# Reshaping a minibinder against a type III secretion chaperone

The target, a type III secretion system chaperone from Methylobacterium: MERVLEEIMSQIGPMDDDIQTVLRMTDGRWIVRFGEIDVEVEHDPATNRLMFSTLIAPVPPGRAAEVLEALLLYAMAWRETGGVRMALNGPGGAVVQMADVFAPDADARTVVTVARNLAGRVPFWHDFLVAQSQAAGAPQAGAPGSFAFETMIRG

The starting binder, 66 residues long: MTEKELLKFYDDAEEYVEIKADPKKQVKFIKDVLKKHNKDFEIVKIGSYYSPKTGKIRYQYKLVKK

Structure prediction before any mutation:
Amino acid sequence: MERVLEEIMSQIGPMDDDIQTVLRMTDGRWIVRFGEIDVEVEHDPATNRLMFSTLIAPVPPGRAAEVLEALLLYAMAWRETGGVRMALNGPGGAVVQMADVFAPDADARTVVTVARNLAGRVPFWHDFLVAQSQAAGAPQAGAPGSFAFETMIRG
Amino acid sequence: MTEKELLKFYDDAEEYVEIKADPKKQVKFIKDVLKKHNKDFEIVKIGSYYSPKTGKIRYQYKLVKK
């Protein structure tokens, strides 16, 4: 798998003009930079999957309950998320966006497609977290429920 | 890429497999920052390709740590 992943990662630059840099890290992770957004790619041998992740931003202080509720509601909407899921990278940590594929099914096109999809979604989540930070001193008028609940609930 | 990010990646990365020269003179930026901080490196041109989307030739480089 390591040799196959090396071959794949050597092919992706020309496939997407927004890929600025491809890095191989000493711990076996890869970084693909789309403009200003880094997507991490790692093979998990235990599940034989390629794991993709992007770091979004820290959870705004004082808004953890609202943010975590929205992330949990997003997880329930898995049929609509295209295999994308949200998590924290640790206690009191940052919001991360994740996806994965079965490694034997992956080729360079698959890697670019998944990584670009994650990179493309980063502005949405960043804007969501900024909005939560701006609301920290204001009444909570149902805004978190509107984006997640409306995707799950019929009018 | 910021100067701080580049220095962190230089310390943590095994190698830069690909660096595109466009946009914004990324190769020059990397050379300038690494030289400023006395890092040993070599940048090797590894190829080029035609981008149908932009109509431009894009240049590809590899950074090797020493």

The site spanned the target's helical residues from Glu6 to Met15, a loop containing Asp17, a strand from Gln20 to Met25, the following turn, and Trp30 and Arg33 on the next strand. Every structure and binding effect described here was predicted, not measured.

In each round, a script changed the parent sequence, meaning the best design so far. Residues belong to the binder unless assigned to the target.

## The binder's sheet and adjoining loops

Round 1 combined Glu14→Leu, in a loop, with Gln60→Glu, in the third strand. The starting binder had no reliable placement, so neither residue had assignable contacts. The calculation disfavored the pair. The variant was also unplaced, leaving no structural explanation.

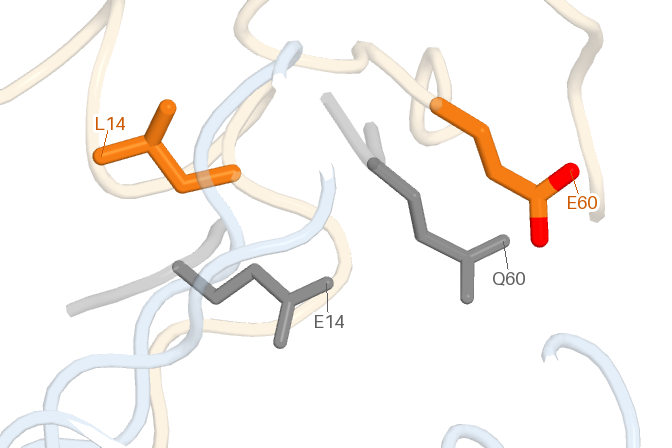
Glu14→Leu and Gln60→Glu, with old side chains gray and new ones orange; target residues, blue in the close-ups, are too distant to appear here. The close-ups each come from a single predicted structure, whose polar contacts are dashed; a bond that most other predictions lack is treated as absent in the text.

Round 2 made Val17→Ile in the first strand and Tyr49→Phe and Tyr50→Pro in the second, again with no known contacts beforehand. This variant was superior by the score and became the parent sequence. A defined complex emerged: Ile17 formed a backbone hydrogen bond with target Val22, Phe49 lay against target Pro14, and Pro50 made no lasting contact. Strand pairing and a nonpolar ring on proline plausibly helped, though no change was tested alone.

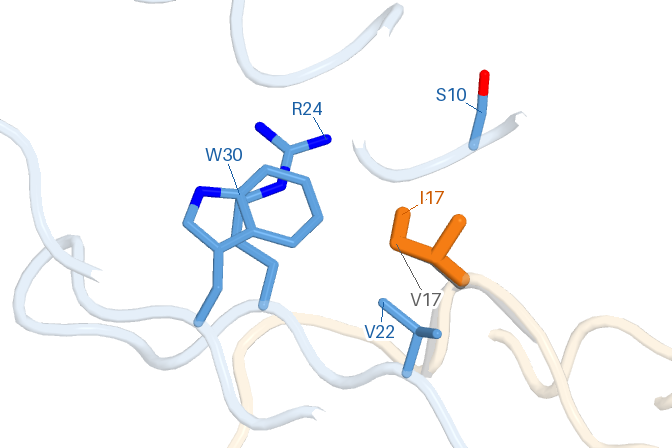
Val17→Ile with target Ser10, Val22, Arg24 and Trp30.

Round 3 tried Tyr16→Ala, Lys53→Leu and Arg58→Gln. Tyr16 had rested on target Thr21 and Leu23, while Lys53 and Arg58 hydrogen-bonded to target Asp17, the arginine adding a salt bridge. The result was inferior by the score. It could not be docked reliably, perhaps because an aromatic surface and two positive charges disappeared together.

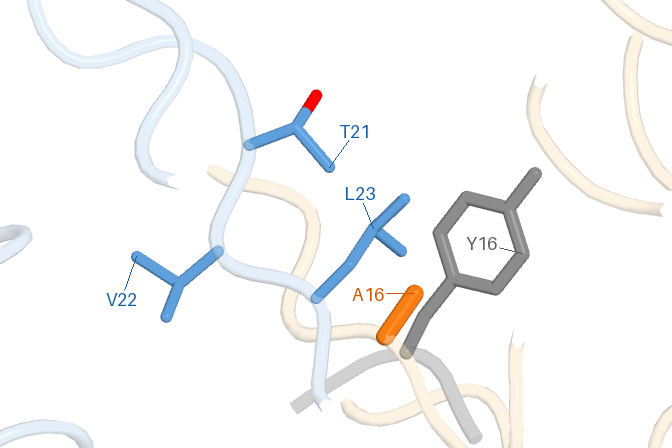
Tyr16→Ala with target Thr21, Val22 and Leu23.

## The first helix and first strand

Round 4 tested Tyr10→Phe, at a first-helix position with no persistent target contact. The calculation disfavored it. The placement became uncertain, which the contacts did not explain; the hydroxyl may have served the binder's own fold.

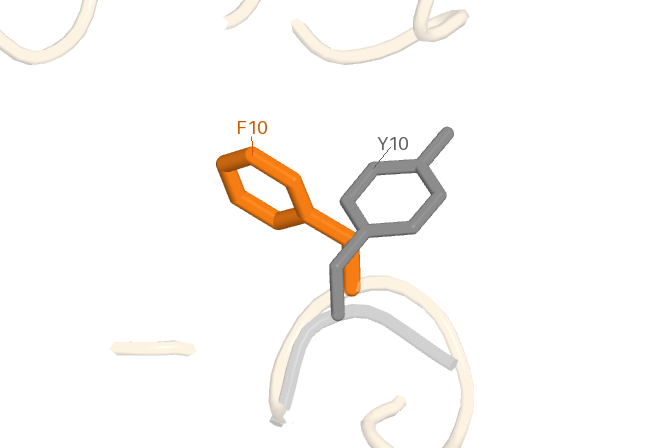
Tyr10→Phe, with no target residue near enough to draw.

Round 5 introduced Ile19→Ser in the first strand, where isoleucine only grazed target Gln20. By the score, it was greatly inferior. No dependable complex remained. Branched side chains such as isoleucine suit β-strands, so serine may have loosened the edge that paired with the target.

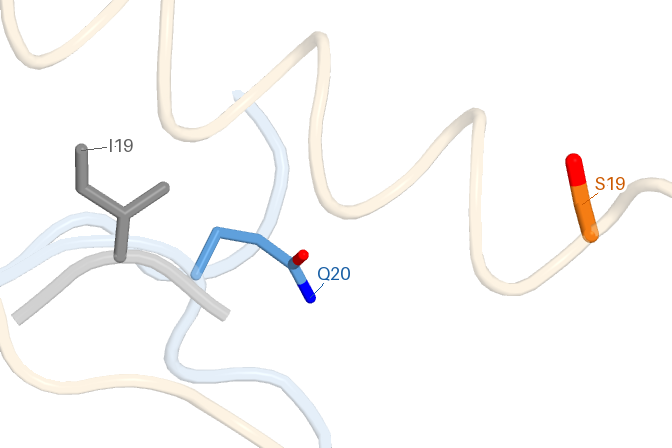
Ile19→Ser with target Gln20, overlaid on the parent's complex.

Round 6 grouped Glu5→Tyr, Glu18→Ser and Arg58→Tyr. Glu5 had formed a salt bridge with target Arg33 while sitting near the like-charged target Asp38. Glu18 had touched target Gly13, and Arg58 had paired with target Asp17. The set was disfavored by the calculation. Its position was unresolved, possibly because two salt bridges were removed at once.

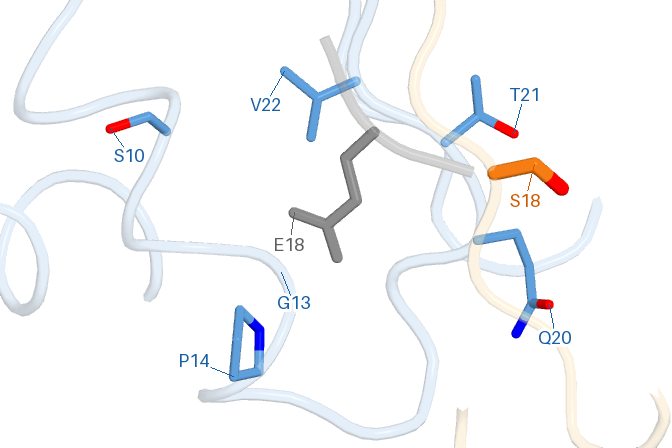
Glu18→Ser with target Ser10, Gly13, Pro14 and Gln20 to Val22, overlaid on the parent's complex.

Round 7 paired Phe9→Leu with Arg58→Asn. Phe9 had leaned on target Leu23 and Arg33, and Arg58 still held target Asp17. The calculation favored the pair, and both were carried forward. Leu9 met target Thr21, Asn58 hydrogen-bonded to target Asp17, and Ile17 gained packing on target Leu23. The smaller side chains may have let the strands settle together. The salt bridges from Glu5 and Arg58 both vanished, so neither was indispensable.

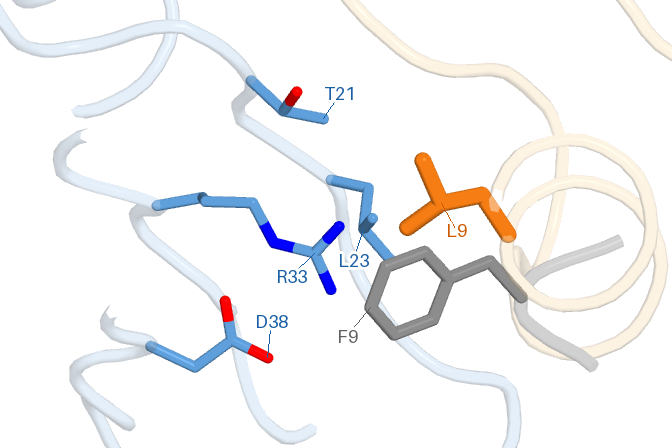
Phe9→Leu with target Thr21, Leu23, Arg33 and Asp38.

Round 8 brought Glu5→Leu, Ile17→Val and Lys20→Val. Glu5 now only brushed target Arg33, and Ile17 covered target Leu23. Lys20 paired its backbone with target Gln20 and hydrogen-bonded to the backbone of target Gly13, Asp16 and Ile19. The variant was strongly disfavored by the calculation, and no reliable placement survived. Lysine's amino group suits the exposed carbonyls at a helix end, so its loss was a likely contributor, though not an isolated one.

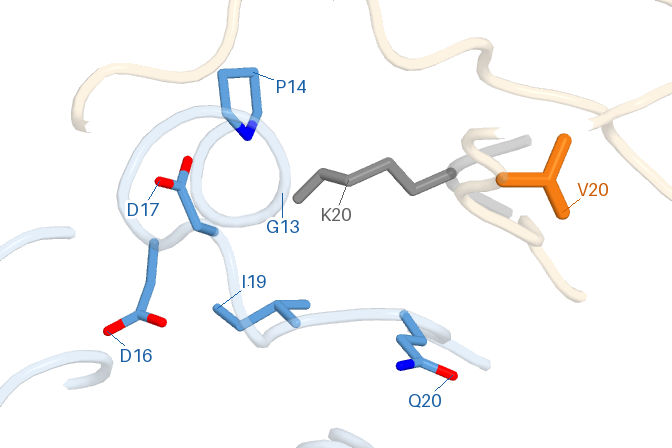
Lys20→Val with target Gly13, Pro14, Asp16, Asp17, Ile19 and Gln20.

Round 9 made the single change Glu18→Ile, at a residue then paired through its backbone with target Val22. It proved superior by the score and entered the parent sequence. Ile18 kept that pairing and added packing on target Ser10. Elsewhere, Asp12 gained a salt bridge with target Arg33, while Glu14 traded its bridge with target Arg24 for packing on target Met25. A branched, nonpolar side chain probably both steadied the strand and fitted against the target's helix.

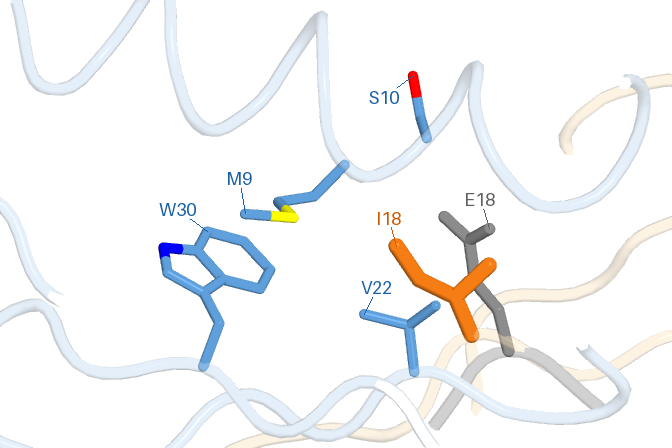
Glu18→Ile with target Met9, Ser10, Val22 and Trp30.

Round 10 combined Ile18→Leu and Ile19→Thr. These isoleucines had contacted target Ser10 and Val22, and target Thr21, respectively. The score marked the variant as far inferior. The binder shifted: Leu18 only skimmed target Gln20 and Thr21, Thr19 moved to target Gly13 and Gln20, and the Asp12 salt bridge broke. The two isoleucines may together have kept the strands in register.

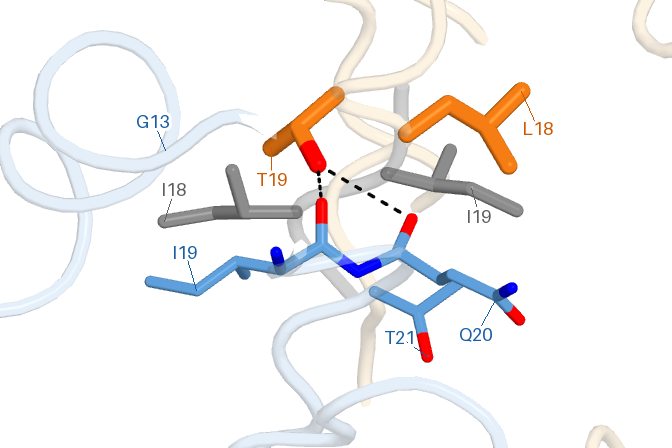
Ile18→Leu and Ile19→Thr with target Gly13, Ile19, Gln20 and Thr21.

## Around the target's loops and Arg33

Round 11 tried Glu14→Val, Pro52→Trp and Gln60→Phe. Glu14 had engaged target Arg24, Met25 and Thr26 and formed a salt bridge with target Arg29. Pro52 had nestled against target Met15 and Asp17, and Gln60 had hydrogen-bonded to the backbone of target Ser10. The calculation heavily disfavored the trio. The complex became indeterminate, perhaps through lost hydrogen bonds and crowding by two large rings.

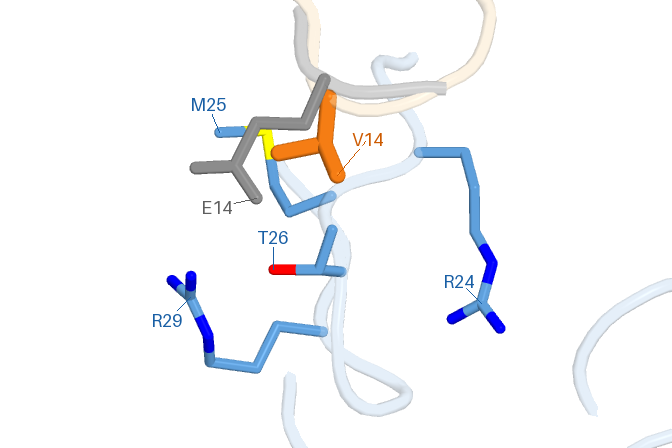
Glu14→Val with target Arg24, Met25, Thr26 and Arg29, overlaid on the parent's complex.

Round 12 tested Leu9→Asn, where leucine had covered target Thr21 and Leu23. This was much inferior by the score. The binder lost its defined placement, suggesting that, in this sequence, a small polar amide could not replace the nonpolar packing.

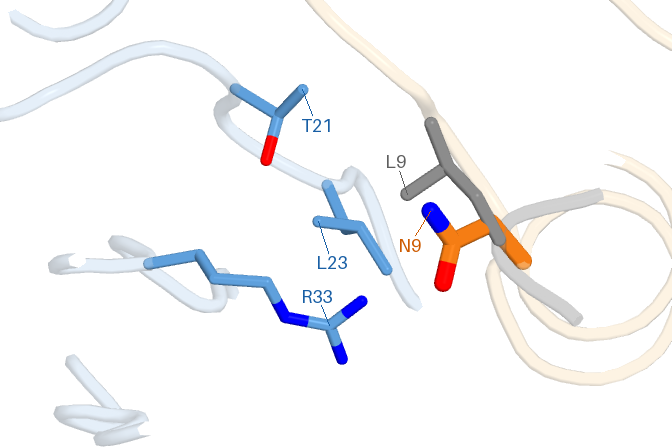
Leu9→Asn with target Thr21, Leu23 and Arg33, overlaid on the parent's complex.

Round 13 repeated Leu9→Asn alongside Pro23→Asp, in a loop, and Leu63→Phe, in the third strand. Of the old residues, only Leu9 had steadily touched the target. The calculation favored this combination, and all three changes were kept. Asn9 touched target Thr21 and hydrogen-bonded to target Arg33, while Tyr16 gained a hydrogen bond with target Glu6. Asp23 and Phe63 made no stable contact, yet one or both reversed the previous outcome, possibly by adjusting the binder's fold.

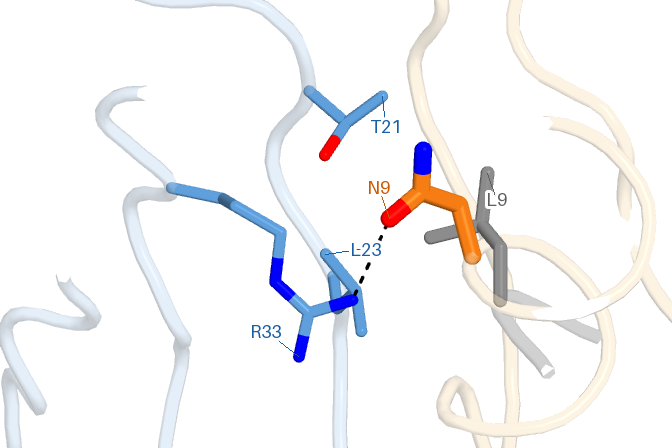
Leu9→Asn with target Thr21, Leu23 and Arg33.

## The rim of the interface

Round 14 made Val33→Ile, in the second helix, and Asn58→Lys. Neither old residue was in regular contact by then. The score was essentially unchanged, and the parent sequence stayed. Neither replacement engaged the target, which probably explains the tolerance.

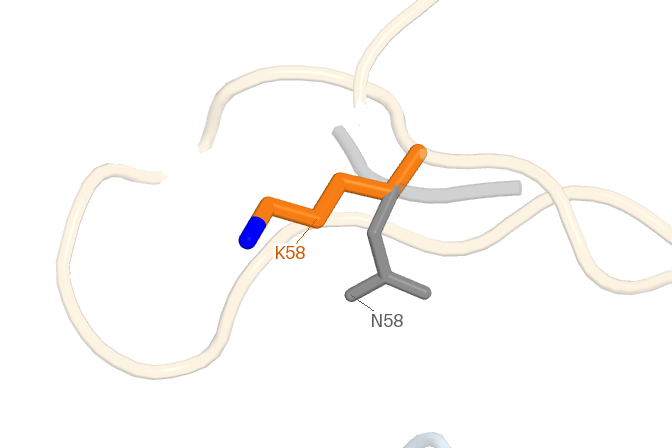
Asn58→Lys, with no target residue within drawing range.

Round 15 joined Tyr10→Phe, Asp11→Glu and Ile19→Val. The two helix residues had no consistent contacts, whereas Ile19 lay on target Thr21. The variant was disfavored by the calculation. Val19 scarcely reached that threonine, and Ile17 lost target Leu23. Thinner packing may have been responsible, but Tyr10→Phe had also been disfavored alone.

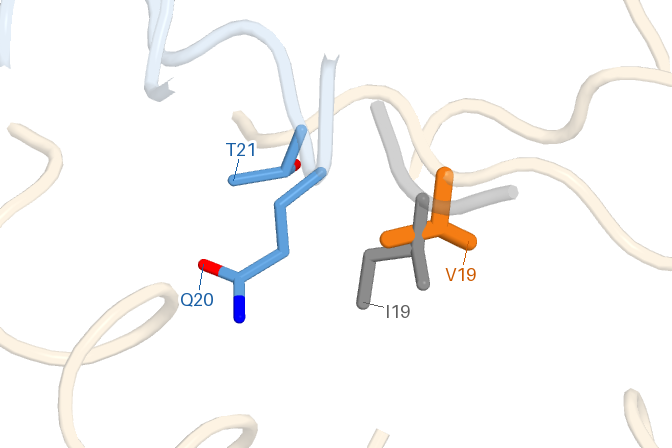
Ile19→Val with target Gln20 and Thr21.

Round 16 tested Pro52→Lys, at the loop residue seated against target Met15 and Asp17. It came out inferior by the score. Lys52 found no steady partner despite the nearby aspartate. Proline's compact, rigid ring apparently served this spot better than a flexible positive charge.

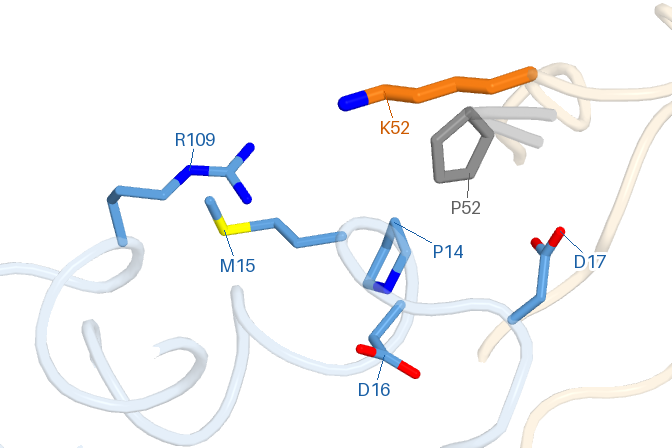
Pro52→Lys with target Pro14, Met15, Asp16, Asp17 and Arg109.

## Along the paired strands

Round 17 combined Tyr16→Phe and Ile18→Asn. Tyr16 had hydrogen-bonded to target Glu6 and Trp30 and lain along target Arg24, while Ile18 had packed against target Ser10 and Val22. The calculation disfavored the pair by a wide margin, and no trustworthy complex formed. Phenylalanine lacks the bonding hydroxyl and asparagine is a poor strand former, so either could have contributed.

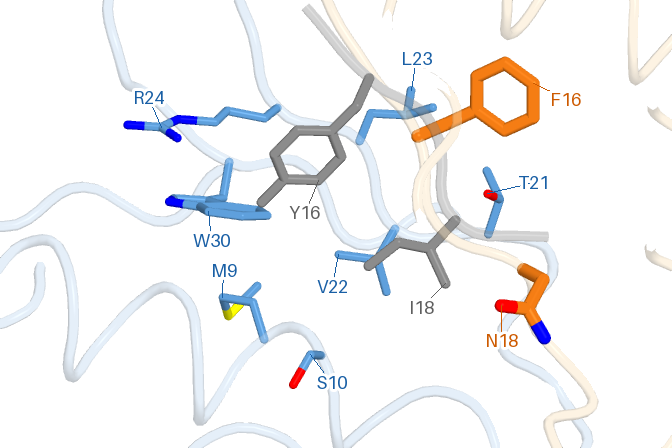
Tyr16→Phe and Ile18→Asn with target Met9, Ser10, Thr21 to Arg24 and Trp30.

Round 18 made Asp12→Glu, Glu14→Leu and Pro50→Arg. Asp12 had packed and paired with target Arg33, Glu14 had engaged target Arg24 to Thr26, and Pro50 had lightly touched target Pro14. By the score, the variant was far inferior. Glu12 kept the salt bridge without the packing, Leu14 kept target Arg24 and Met25 but lost Thr26, and Arg50 found no partner. The missing threonine hydrogen bonds were one plausible cause.

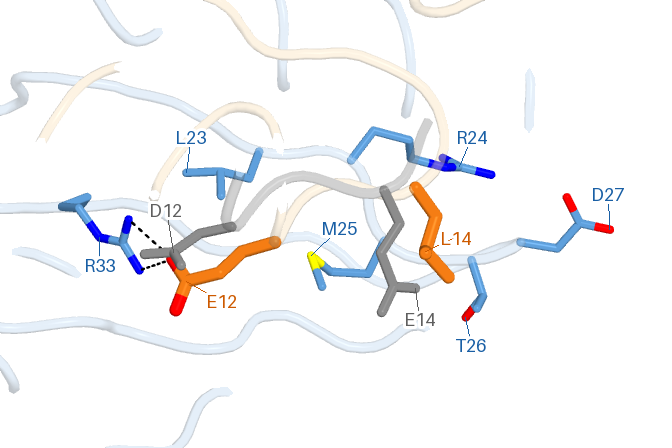
Asp12→Glu and Glu14→Leu with target Leu23 to Asp27 and Arg33.

## What the target asks of a binder

The best design came from round 13 and was far superior to the start by the score, with a confidently modelled interface. It carried Phe9→Asn, Val17→Ile, Glu18→Ile, Pro23→Asp, Tyr49→Phe, Tyr50→Pro, Arg58→Asn and Leu63→Phe.

Its sequence: MTEKELLKNYDDAEEYIIIKADDKKQVKFIKDVLKKHNKDFEIVKIGSFPSPKTGKINYQYKFVKK

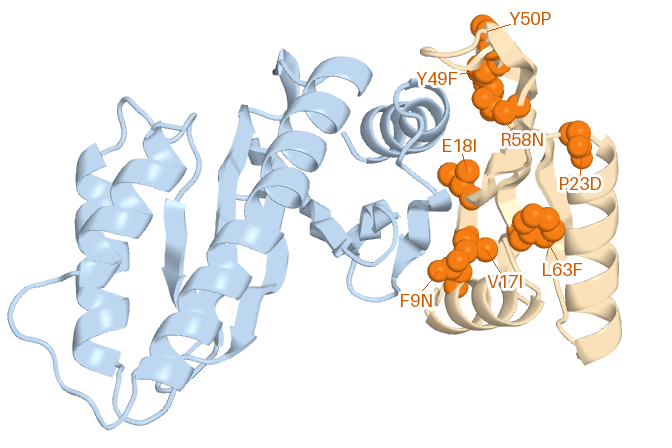
The final complex, with the target pale blue, the binder pale orange and side chains that differ from the start as orange spheres.

The predictions favor a binder that extends the target's sheet, pairing its backbone at positions 14 to 18 with target Arg24 and Val22. They favor branched, nonpolar side chains on that strand, with isoleucines at 17, 18 and 19 covering target Leu23, Thr21, Val22 and Ser10.

Polar groups flanked this core in the preferred model, although they were only ever changed in combinations. Glu14 bonded to target Thr26, Tyr16 to target Glu6 and Trp30, Asp12 to target Arg33, and Lys20 to the backbone at the end of the target's helix. Phe49 and Pro52 supplied nonpolar rings against target Pro14 and Met15.

The predictions argue against small or polar replacements for Ile18 and Ile19, lysine at 52, and removing the Tyr10 hydroxyl. At position 9, they favor asparagine over leucine only in the company of the changes at 23 and 63, so residues away from the interface should not be assumed free to vary.